# Swapping side chains on a nanobody against a Moraxella DUF551 protein

The target is a DUF551 domain-containing protein from Moraxella.

Target sequence: MTAWHEYPKTKPRFNKKRKSRMFCEFLCVSLHKDGGFVYQTIDKQFYDFDKKCFVTGNDKITHWAEMPEPPKLAVSAAQLLGLE

Starting nanobody, numbered sequentially along the chain: QVQLVESGGGLVQAGGSLRLSCAVSGRIFSSDFIGWFRQAPGKEREFVATIYLAVDYPLYADSVKGRFTISRDTAKNMVFLQMNSLKIEDTALYYCAVARPSYGFDIDDEGSYNYWGQGTQVTVSS

The two are predicted to dock like this:
Amino acid sequence: MTAWHEYPKTKPRFNKKRKSRMFCEFLCVSLHKDGGFVYQTIDKQFYDFDKKCFVTGNDKITHWAEMPEPPKLAVSAAQLLGLE
Amino acid sequence: QVQLVESGGGLVQAGGSLRLSCAVSGRIFSSDFIGWFRQAPGKEREFVATIYLAVDYPLYADSVKGRFTISRDTAKNMVFLQMNSLKIEDTALYYCAVARPSYGFDIDDEGSYNYWGQGTQVTVSS
């Protein structure tokens, strides 16, 4: 279950589980309006921990969540791609 | 294949300025990063600056913030590093590199960068 956090009321923070102290991707929900049609999108977007904002789309982003880990592969990536 | 050609290195006095160029050719995606690393003799190669091509978003190592500016000429596939207020400790071989983000990607880790130029020497004298 994805845990959505309100943005900009809450913001991603660095923690020891993150790979970078500078720049990380998060899932973002953005709210759009197009000719009376209102809809949401979900995209990944880089967050700048120093500037404390996403690289783009801040005026439309309403929520963020942690990126999921990829599933474990049963065989190596090289075997899946036919490189070995 | 991606090819990277650096230029603009040289000898400069402390407090001076120098502009490095990186000509990039080959297959580049909007999701790529193009960055600069540097290596002084006897030291590990360290991150300097990178630019996220999707939105031309610059990122800097703390040691160069406010002094260095990374920029891009999208029409010419050129990336620049403007180096101002140069210090003796900035003396190094400067490399241009391209990273194609994947799981485990880290913008300041040289292991995340797949293609590298040959480097251009910057020497800062007192």
């Amino acid at each position: 279950m994805t845990a959505w956090h309100e943005y900009p009321k809450t913001k991603p923070r660095f923690n020891k589980k993150r790979k970078s102290r500078m720049f990380c991707e998060f899932l973002c929900v953005s709210l759009h309006k197009d000719g009376g049609f209102v809809y949401q999108t979900i995209d990944k977007q880089f967050y700048d921990f120093d500037k404390k904002c996403f690289v783009t789309g801040n005026d439309k982003i309403t929520h963020w969540a942690e990126m999921p880990e990829p599933p474990k592969l049963a065989v190596s990536a090289a075997q899946l791609l036919g490189l070995e | 294949q991606v090819q990277l050609v650096e230029s603009g290195g040289g000898l400069v006095q402390a407090g001076g300025s120098l502009r490095l160029s990186c000509a990039v050719s080959g297959r580049i995606f909007s999701s790529d990063f193009i960055g600069w690393f540097r290596q002084a003799p006897g030291k590990e190669r360290e991150f300097v600056a990178t630019i996220y091509l999707a939105v031309d978003y610059p990122l800097y190592a703390d040691s160069v913030k406010g002094r260095f500016t990374i920029s891009r000429d999208t029409a010419k596939n050129m990336v620049f590093l403007q180096m101002n207020s140069l210090k003796i400790e900035d003396t190094a071989l400067y490399y241009c590199a391209v990273a194609r983000p994947s799981y485990g990607f880290d913008i300041d880790d040289e292991g995340s960068y797949n293609y590298w130029g040959q480097g251009t020497q910057v020497t800062v004298s007192s």

Every structure and every change in binding described here is a computational prediction, unconfirmed by measurement.

## 1. F33M

Does F33M strengthen or weaken the complex with the target?

Result: Neither, by prediction, so the starting design remains the parent.

In the binder's CDR1, F33 rests against target F23 and F46. Methionine reaches only F23, and binder D108 loses touch with target M22. Binder P101 picks up F46, however, which may offset the losses.

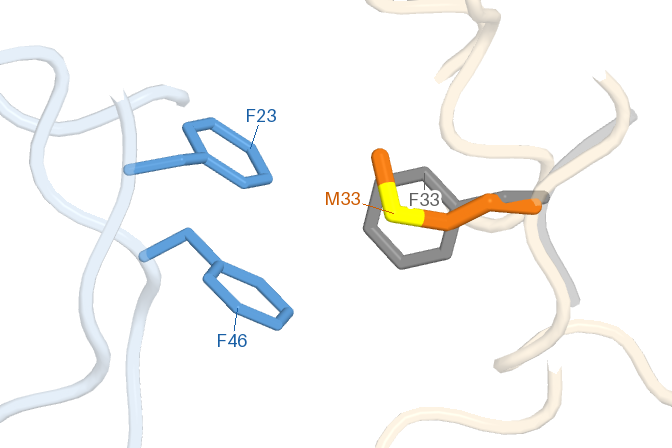
F33M beside target F23 and F46, with the old side chain gray, the new one orange and target residues blue. Only one of the repeated predictions is pictured each time, with dashes for its possible hydrogen bonds; the description keeps to bonds found in a majority of the models.

## 2. D108E

Would the D108E mutant be preferred over the parent for engaging the target?

Result: Yes, it is predicted to bind better and becomes the new parent.

In CDR3, D108 touches only target M22. Glutamate keeps that contact and adds packing and a salt bridge with target R21, while binder Y103 gains target K19. The extra methylene probably lets the same negative charge reach farther into this basic loop.

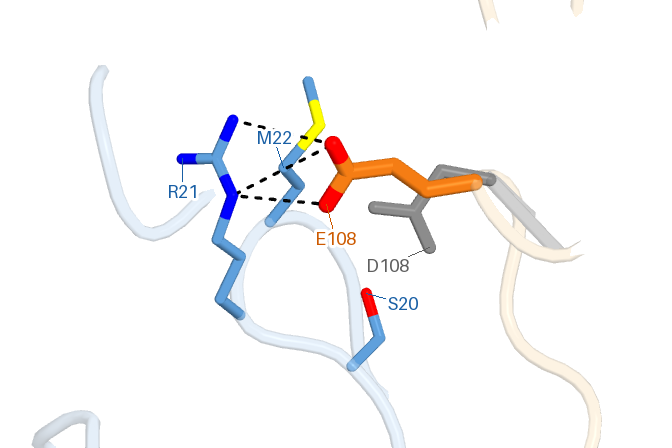
D108E with target S20, R21 and M22.

## 3. V55P/Y57K

Does V55P/Y57K leave the binder's affinity intact?

Result: No, predicted affinity drops sharply.

Both swaps are in CDR2. The parent's V55 touches target V55 and T56, while its Y57 lies against target F23, D48 and V55 and hydrogen-bonds to D48. The mutant has no reliable bound structure to inspect. Proline may distort the loop and lysine gives up the aromatic ring, but their effects cannot be separated.

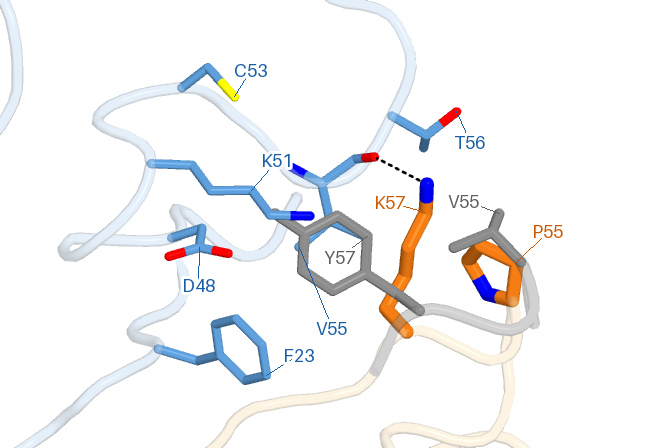
V55P/Y57K with target F23, D48, K51, C53, V55 and T56.

## 4. L59I/D106E

What is the verdict on L59I/D106E?

Result: Detrimental to predicted binding.

In CDR2, isoleucine meets target F23 just as leucine does. In CDR3, D106 touches target K19 and S20, but glutamate keeps only K19. Nearby, binder E108 trades its R21 packing and salt bridge for hydrogen bonds to target S20 and the R21 backbone. That rearrangement may contribute, though either swap could be responsible.

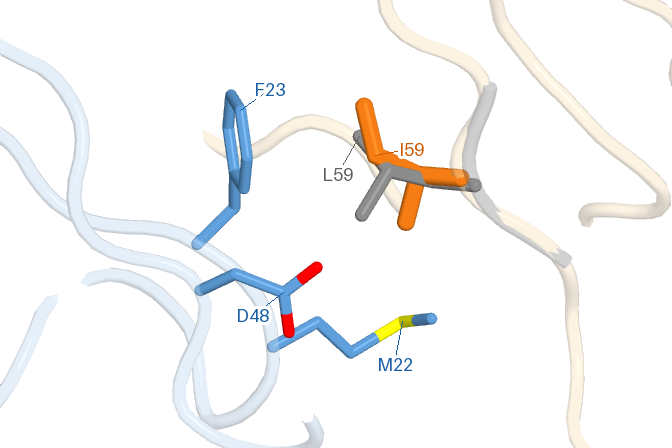
The L59I swap with target M22, F23 and D48.

## 5. A99L

If A99L were adopted, would it be worth keeping for binding?

Result: No, modelled binding declines.

Neither alanine nor leucine at this CDR3 position makes a lasting contact with the target. Yet binder V55 loses target T56, and binder Y103 loses target K19. The cost seems indirect, perhaps because the larger side chain nudges the binding loops.

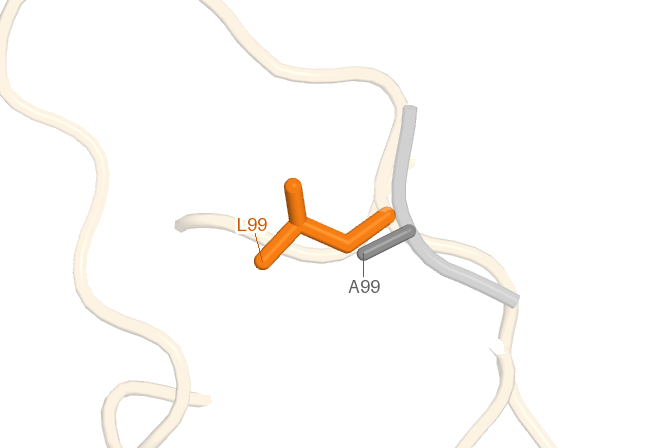
A99L, with no target residue near enough to draw.

## 6. Y52W

Is the nanobody a worse binder after Y52W?

Result: Yes, it is expected to bind worse than the parent.

The parent's Y52, in CDR2, sits against target F23 and F46. Tryptophan keeps F46 but exchanges F23 for target V55. Binder V55 loses that same target valine, and binder E108 stops packing against target R21. The bigger ring may fit awkwardly among these particular neighbours.

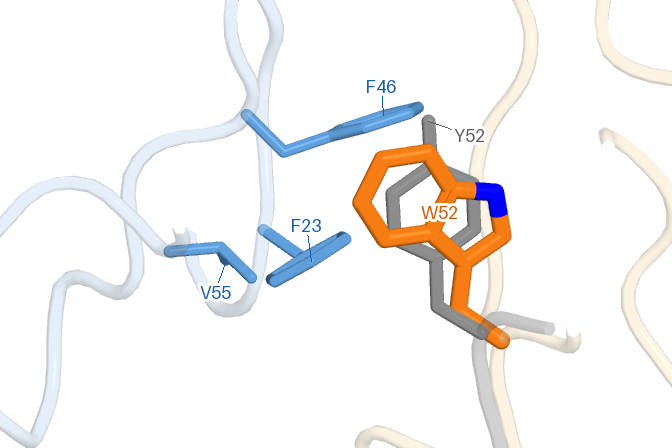
Y52W with target F23, F46 and V55.

## 7. D106A/S112D

Does D106A/S112D strengthen or weaken the complex?

Result: It strengthens the predicted complex, and this mutant, which retains D108E, becomes the parent.

Alanine preserves the contacts of D106 with target K19 and S20. Farther along CDR3, S112 has no stable partner, whereas aspartate forms a salt bridge with K19. Binder E108 gains a hydrogen bond to target S20 while giving up packing on R21, and binder Y103 shifts from target K19 to E69. An unfavorable approach between binder D62 and target D50 also disappears.

In effect, a negative charge moves to where it can pair with the lysine. That is a plausible explanation, but neither swap is tested alone.

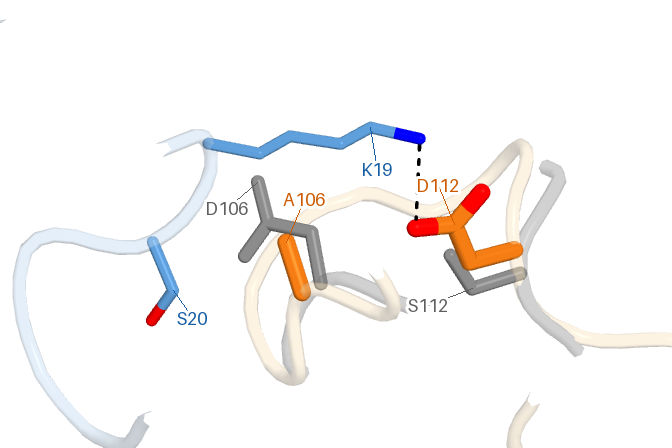
D106A/S112D with target K19 and S20.

## 8. Y52A/L59I

Would Y52A/L59I be preferred over the parent?

Result: No, the parent is predicted to bind far better.

Binder Y52 and L59 both contact target F23, and Y52 also covers F46. The mutant yields no trustworthy binding pose. Removing a ring from this aromatic patch is a likely cause, although L59I also appears in the weaker mutant 4 and may share the blame.

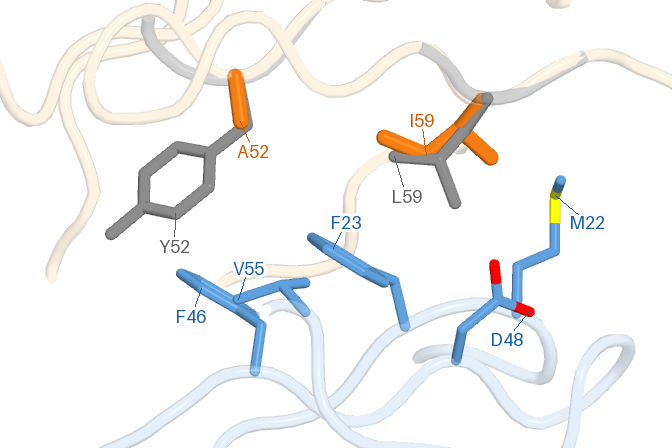
Y52A/L59I laid onto the parent's pose, with target M22, F23, F46, D48 and V55.

## 9. Y57R

Does affinity survive Y57R?

Result: No, computed affinity falls.

Arginine replaces the tyrosine's hydrogen bond to target D48 with a salt bridge. It also touches target K51 and V55 and hydrogen-bonds to the latter's backbone, but it loses target F23. The new polar contacts apparently cannot make up for the ring's packing, and proximity to the positive K51 may be a further cost.

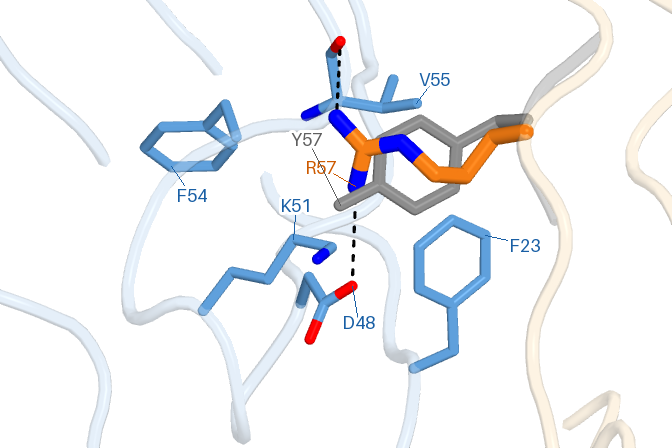
Y57R with target F23, D48, K51, F54 and V55.

## 10. Y52Q

How does Y52Q fare?

Result: It is strongly detrimental to predicted binding.

Where tyrosine nestles against target F23 and F46, glutamine only grazes F46. A flexible, polar side chain is probably a poor partner for two phenylalanines. This single swap supports the idea from mutant 8 that position 52 needs a ring.

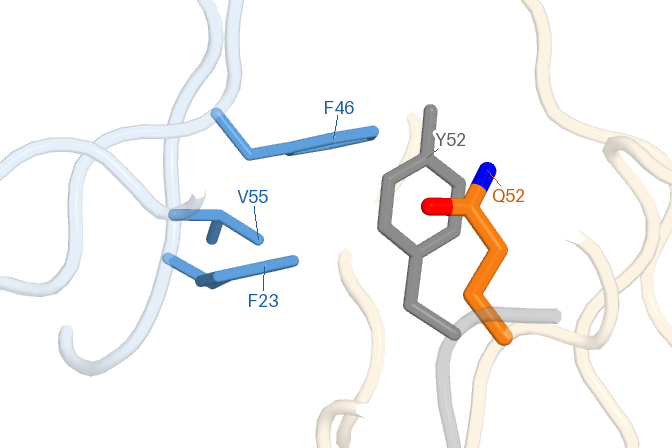
Y52Q with target F23, F46 and V55.

## 11. Y52W/V55L

Would Y52W/V55L be worth adopting?

Result: Not especially. Predicted binding barely changes, and the parent stays.

Tryptophan again leaves target F23 and contacts target F46 and V55. Leucine keeps the binder valine's contacts with target V55 and T56. It may accommodate the larger ring better, since Y52W alone loses ground in mutant 6. The parent has changed since then, however, so that rescue is uncertain.

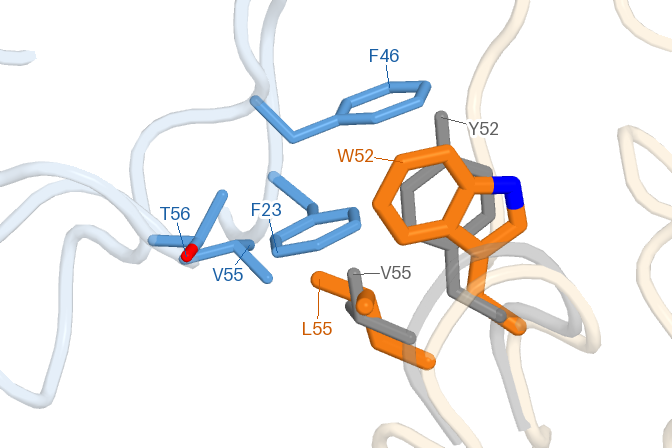
Y52W/V55L with target F23, F46, V55 and T56.

## 12. Y103G/G104E

Does Y103G/G104E make for a worse binder than the parent?

Result: Yes, the mutant is predicted to bind worse.

In CDR3, Y103 leans on target E69 and P70, and glycine loses both. At position 104, glutamate only brushes target K19, as glycine does, and forms no salt bridge. The lost tyrosine packing is a likely cost, though moving a glycine could also reshape the loop.

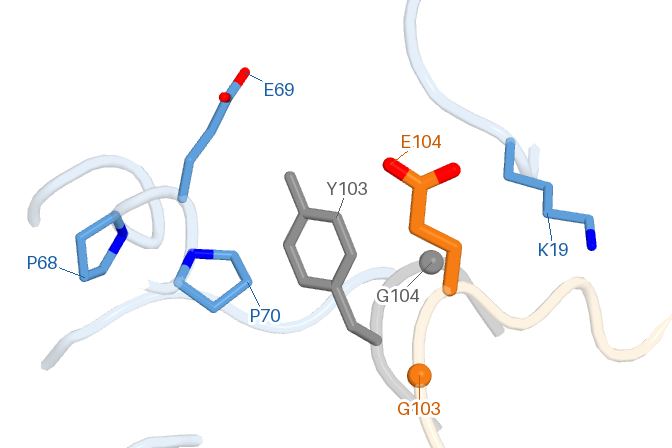
Y103G/G104E with target K19, P68, E69 and P70.

## 13. A106Y

Does A106Y tighten or loosen the complex?

Result: It loosens the modelled complex greatly.

Both alanine and tyrosine touch target K19 and S20, so the contacts do not explain the drop. Space against this loop may be limited, which would fit the gain in the mutant carrying alanine here and the loss in the one carrying glutamate.

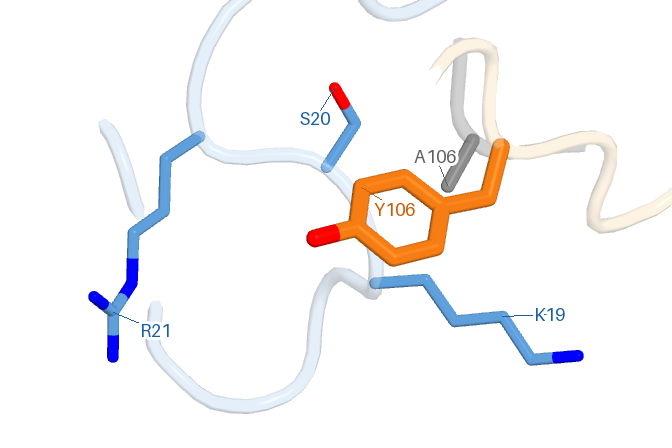
A106Y with target K19, S20 and R21.

## 14. Y57F/D109S

Is Y57F/D109S preferable to the parent?

Result: No, the parent is expected to bind much better.

Phenylalanine keeps target F23, D48 and V55 and adds K51, but it lacks the hydroxyl that hydrogen-bonds to D48. Position 109 in CDR3 has no steady target contact before or after. The missing hydrogen bond is the visible loss, but D109S could matter through loop shape or by removing a negative charge.

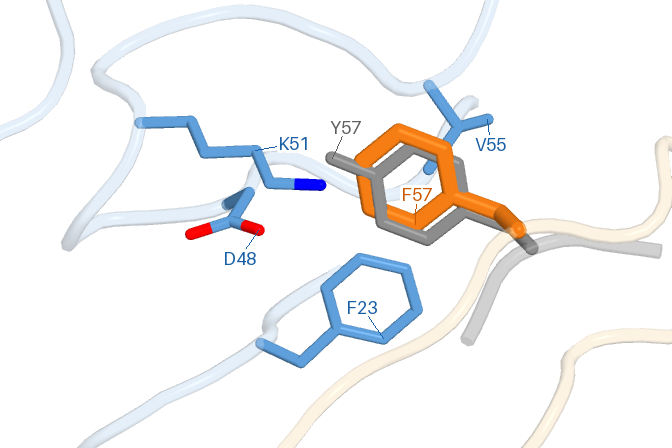
The Y57F swap with target F23, D48, K51 and V55.

## 15. L59G/I107P

Does L59G/I107P preserve affinity?

Result: No, predicted affinity falls steeply.

Binder L59 contacts target F23, and I107 in CDR3 contacts both M22 and F23. Glycine and proline leave only glancing contacts there. CDR3 seems to shift: binder G104 makes a backbone hydrogen bond with target E25, and binder F105 meets target K19 and S20. Meanwhile, binder Y103 loses target E69 and P70, and binder V55 loses target V55. Together, the swaps probably strip too much hydrophobic packing from M22 and F23.

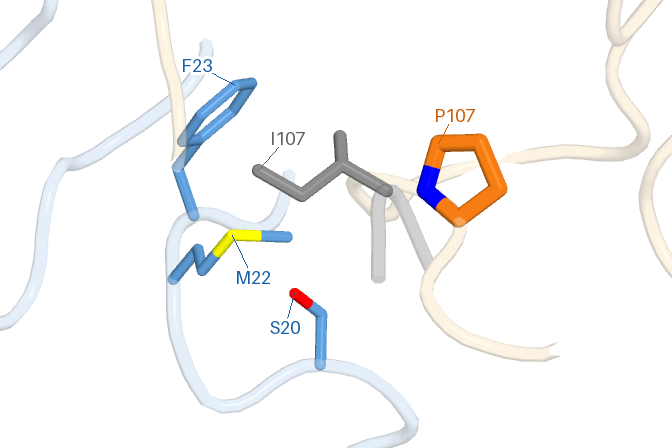
The I107P swap with target S20, M22 and F23.

## 16. E108R

And the verdict on E108R?

Result: Highly detrimental, according to the prediction.

In this parent, E108 hydrogen-bonds to target S20 and the R21 backbone and packs against S20 and M22. Arginine keeps only M22, while binder F47 and I107 both lose that methionine. Reversing the charge beside target K19 and R21 probably adds repulsion as well as removing the hydrogen bonds.

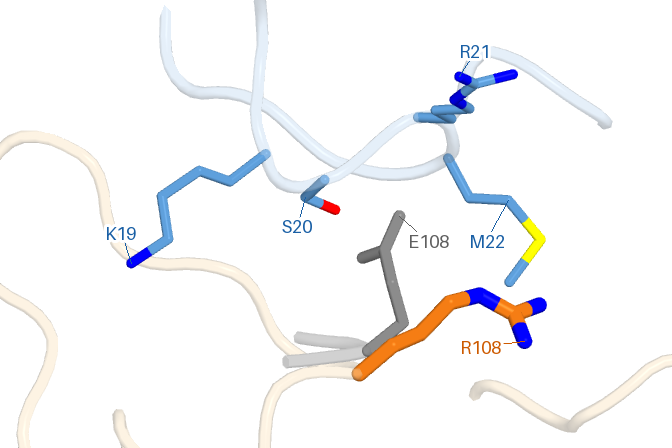
E108R with target K19, S20, R21 and M22.

## What this target wants from a binder

The best design is mutant 7, carrying D106A/D108E/S112D. It is predicted to bind far better than the starting nanobody, with moderate confidence in the modelled interface.

Final sequence: QVQLVESGGGLVQAGGSLRLSCAVSGRIFSSDFIGWFRQAPGKEREFVATIYLAVDYPLYADSVKGRFTISRDTAKNMVFLQMNSLKIEDTALYYCAVARPSYGFAIEDEGDYNYWGQGTQVTVSS

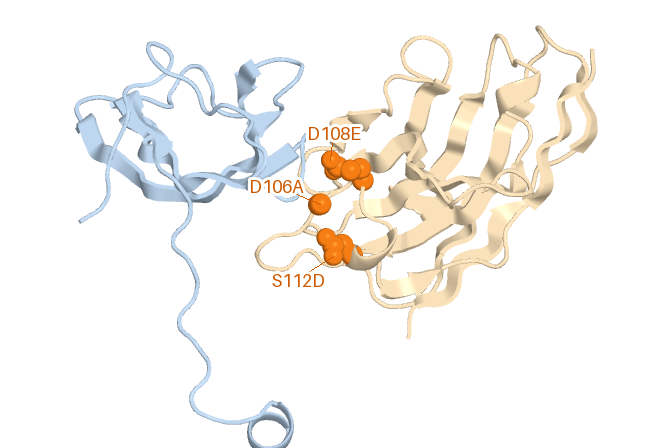
The final complex, with the target pale blue, the binder pale orange and side chains that differ from the start as orange spheres.

The predictions favor hydrophobic cover over target M22, F23 and F46, supplied by binder F33, Y52, L59, I107 and framework F47. Position 33 tolerates methionine. Position 52 appears to need a ring, with tryptophan matching tyrosine only in the mutant that also carries V55L. Tyrosine looks best at 57, where it both packs against target F23 and hydrogen-bonds to target D48. Around this patch, binder V55 meets target V55 and T56, binder Y103 covers target E69 and P70, and framework K65 pairs with target D50.

At the target's basic loop from K19 to R21, the predictions favor well-placed acids and little bulk: binder E108 for hydrogen bonds, D112 for a salt bridge to K19, and a small residue at 106.

They argue against a positive charge at binder positions 57 or 108, a bulky residue at 99 or 106, and a small or polar replacement for Y52. Glycine and proline at contact positions also fare poorly, though each is tested only alongside another swap.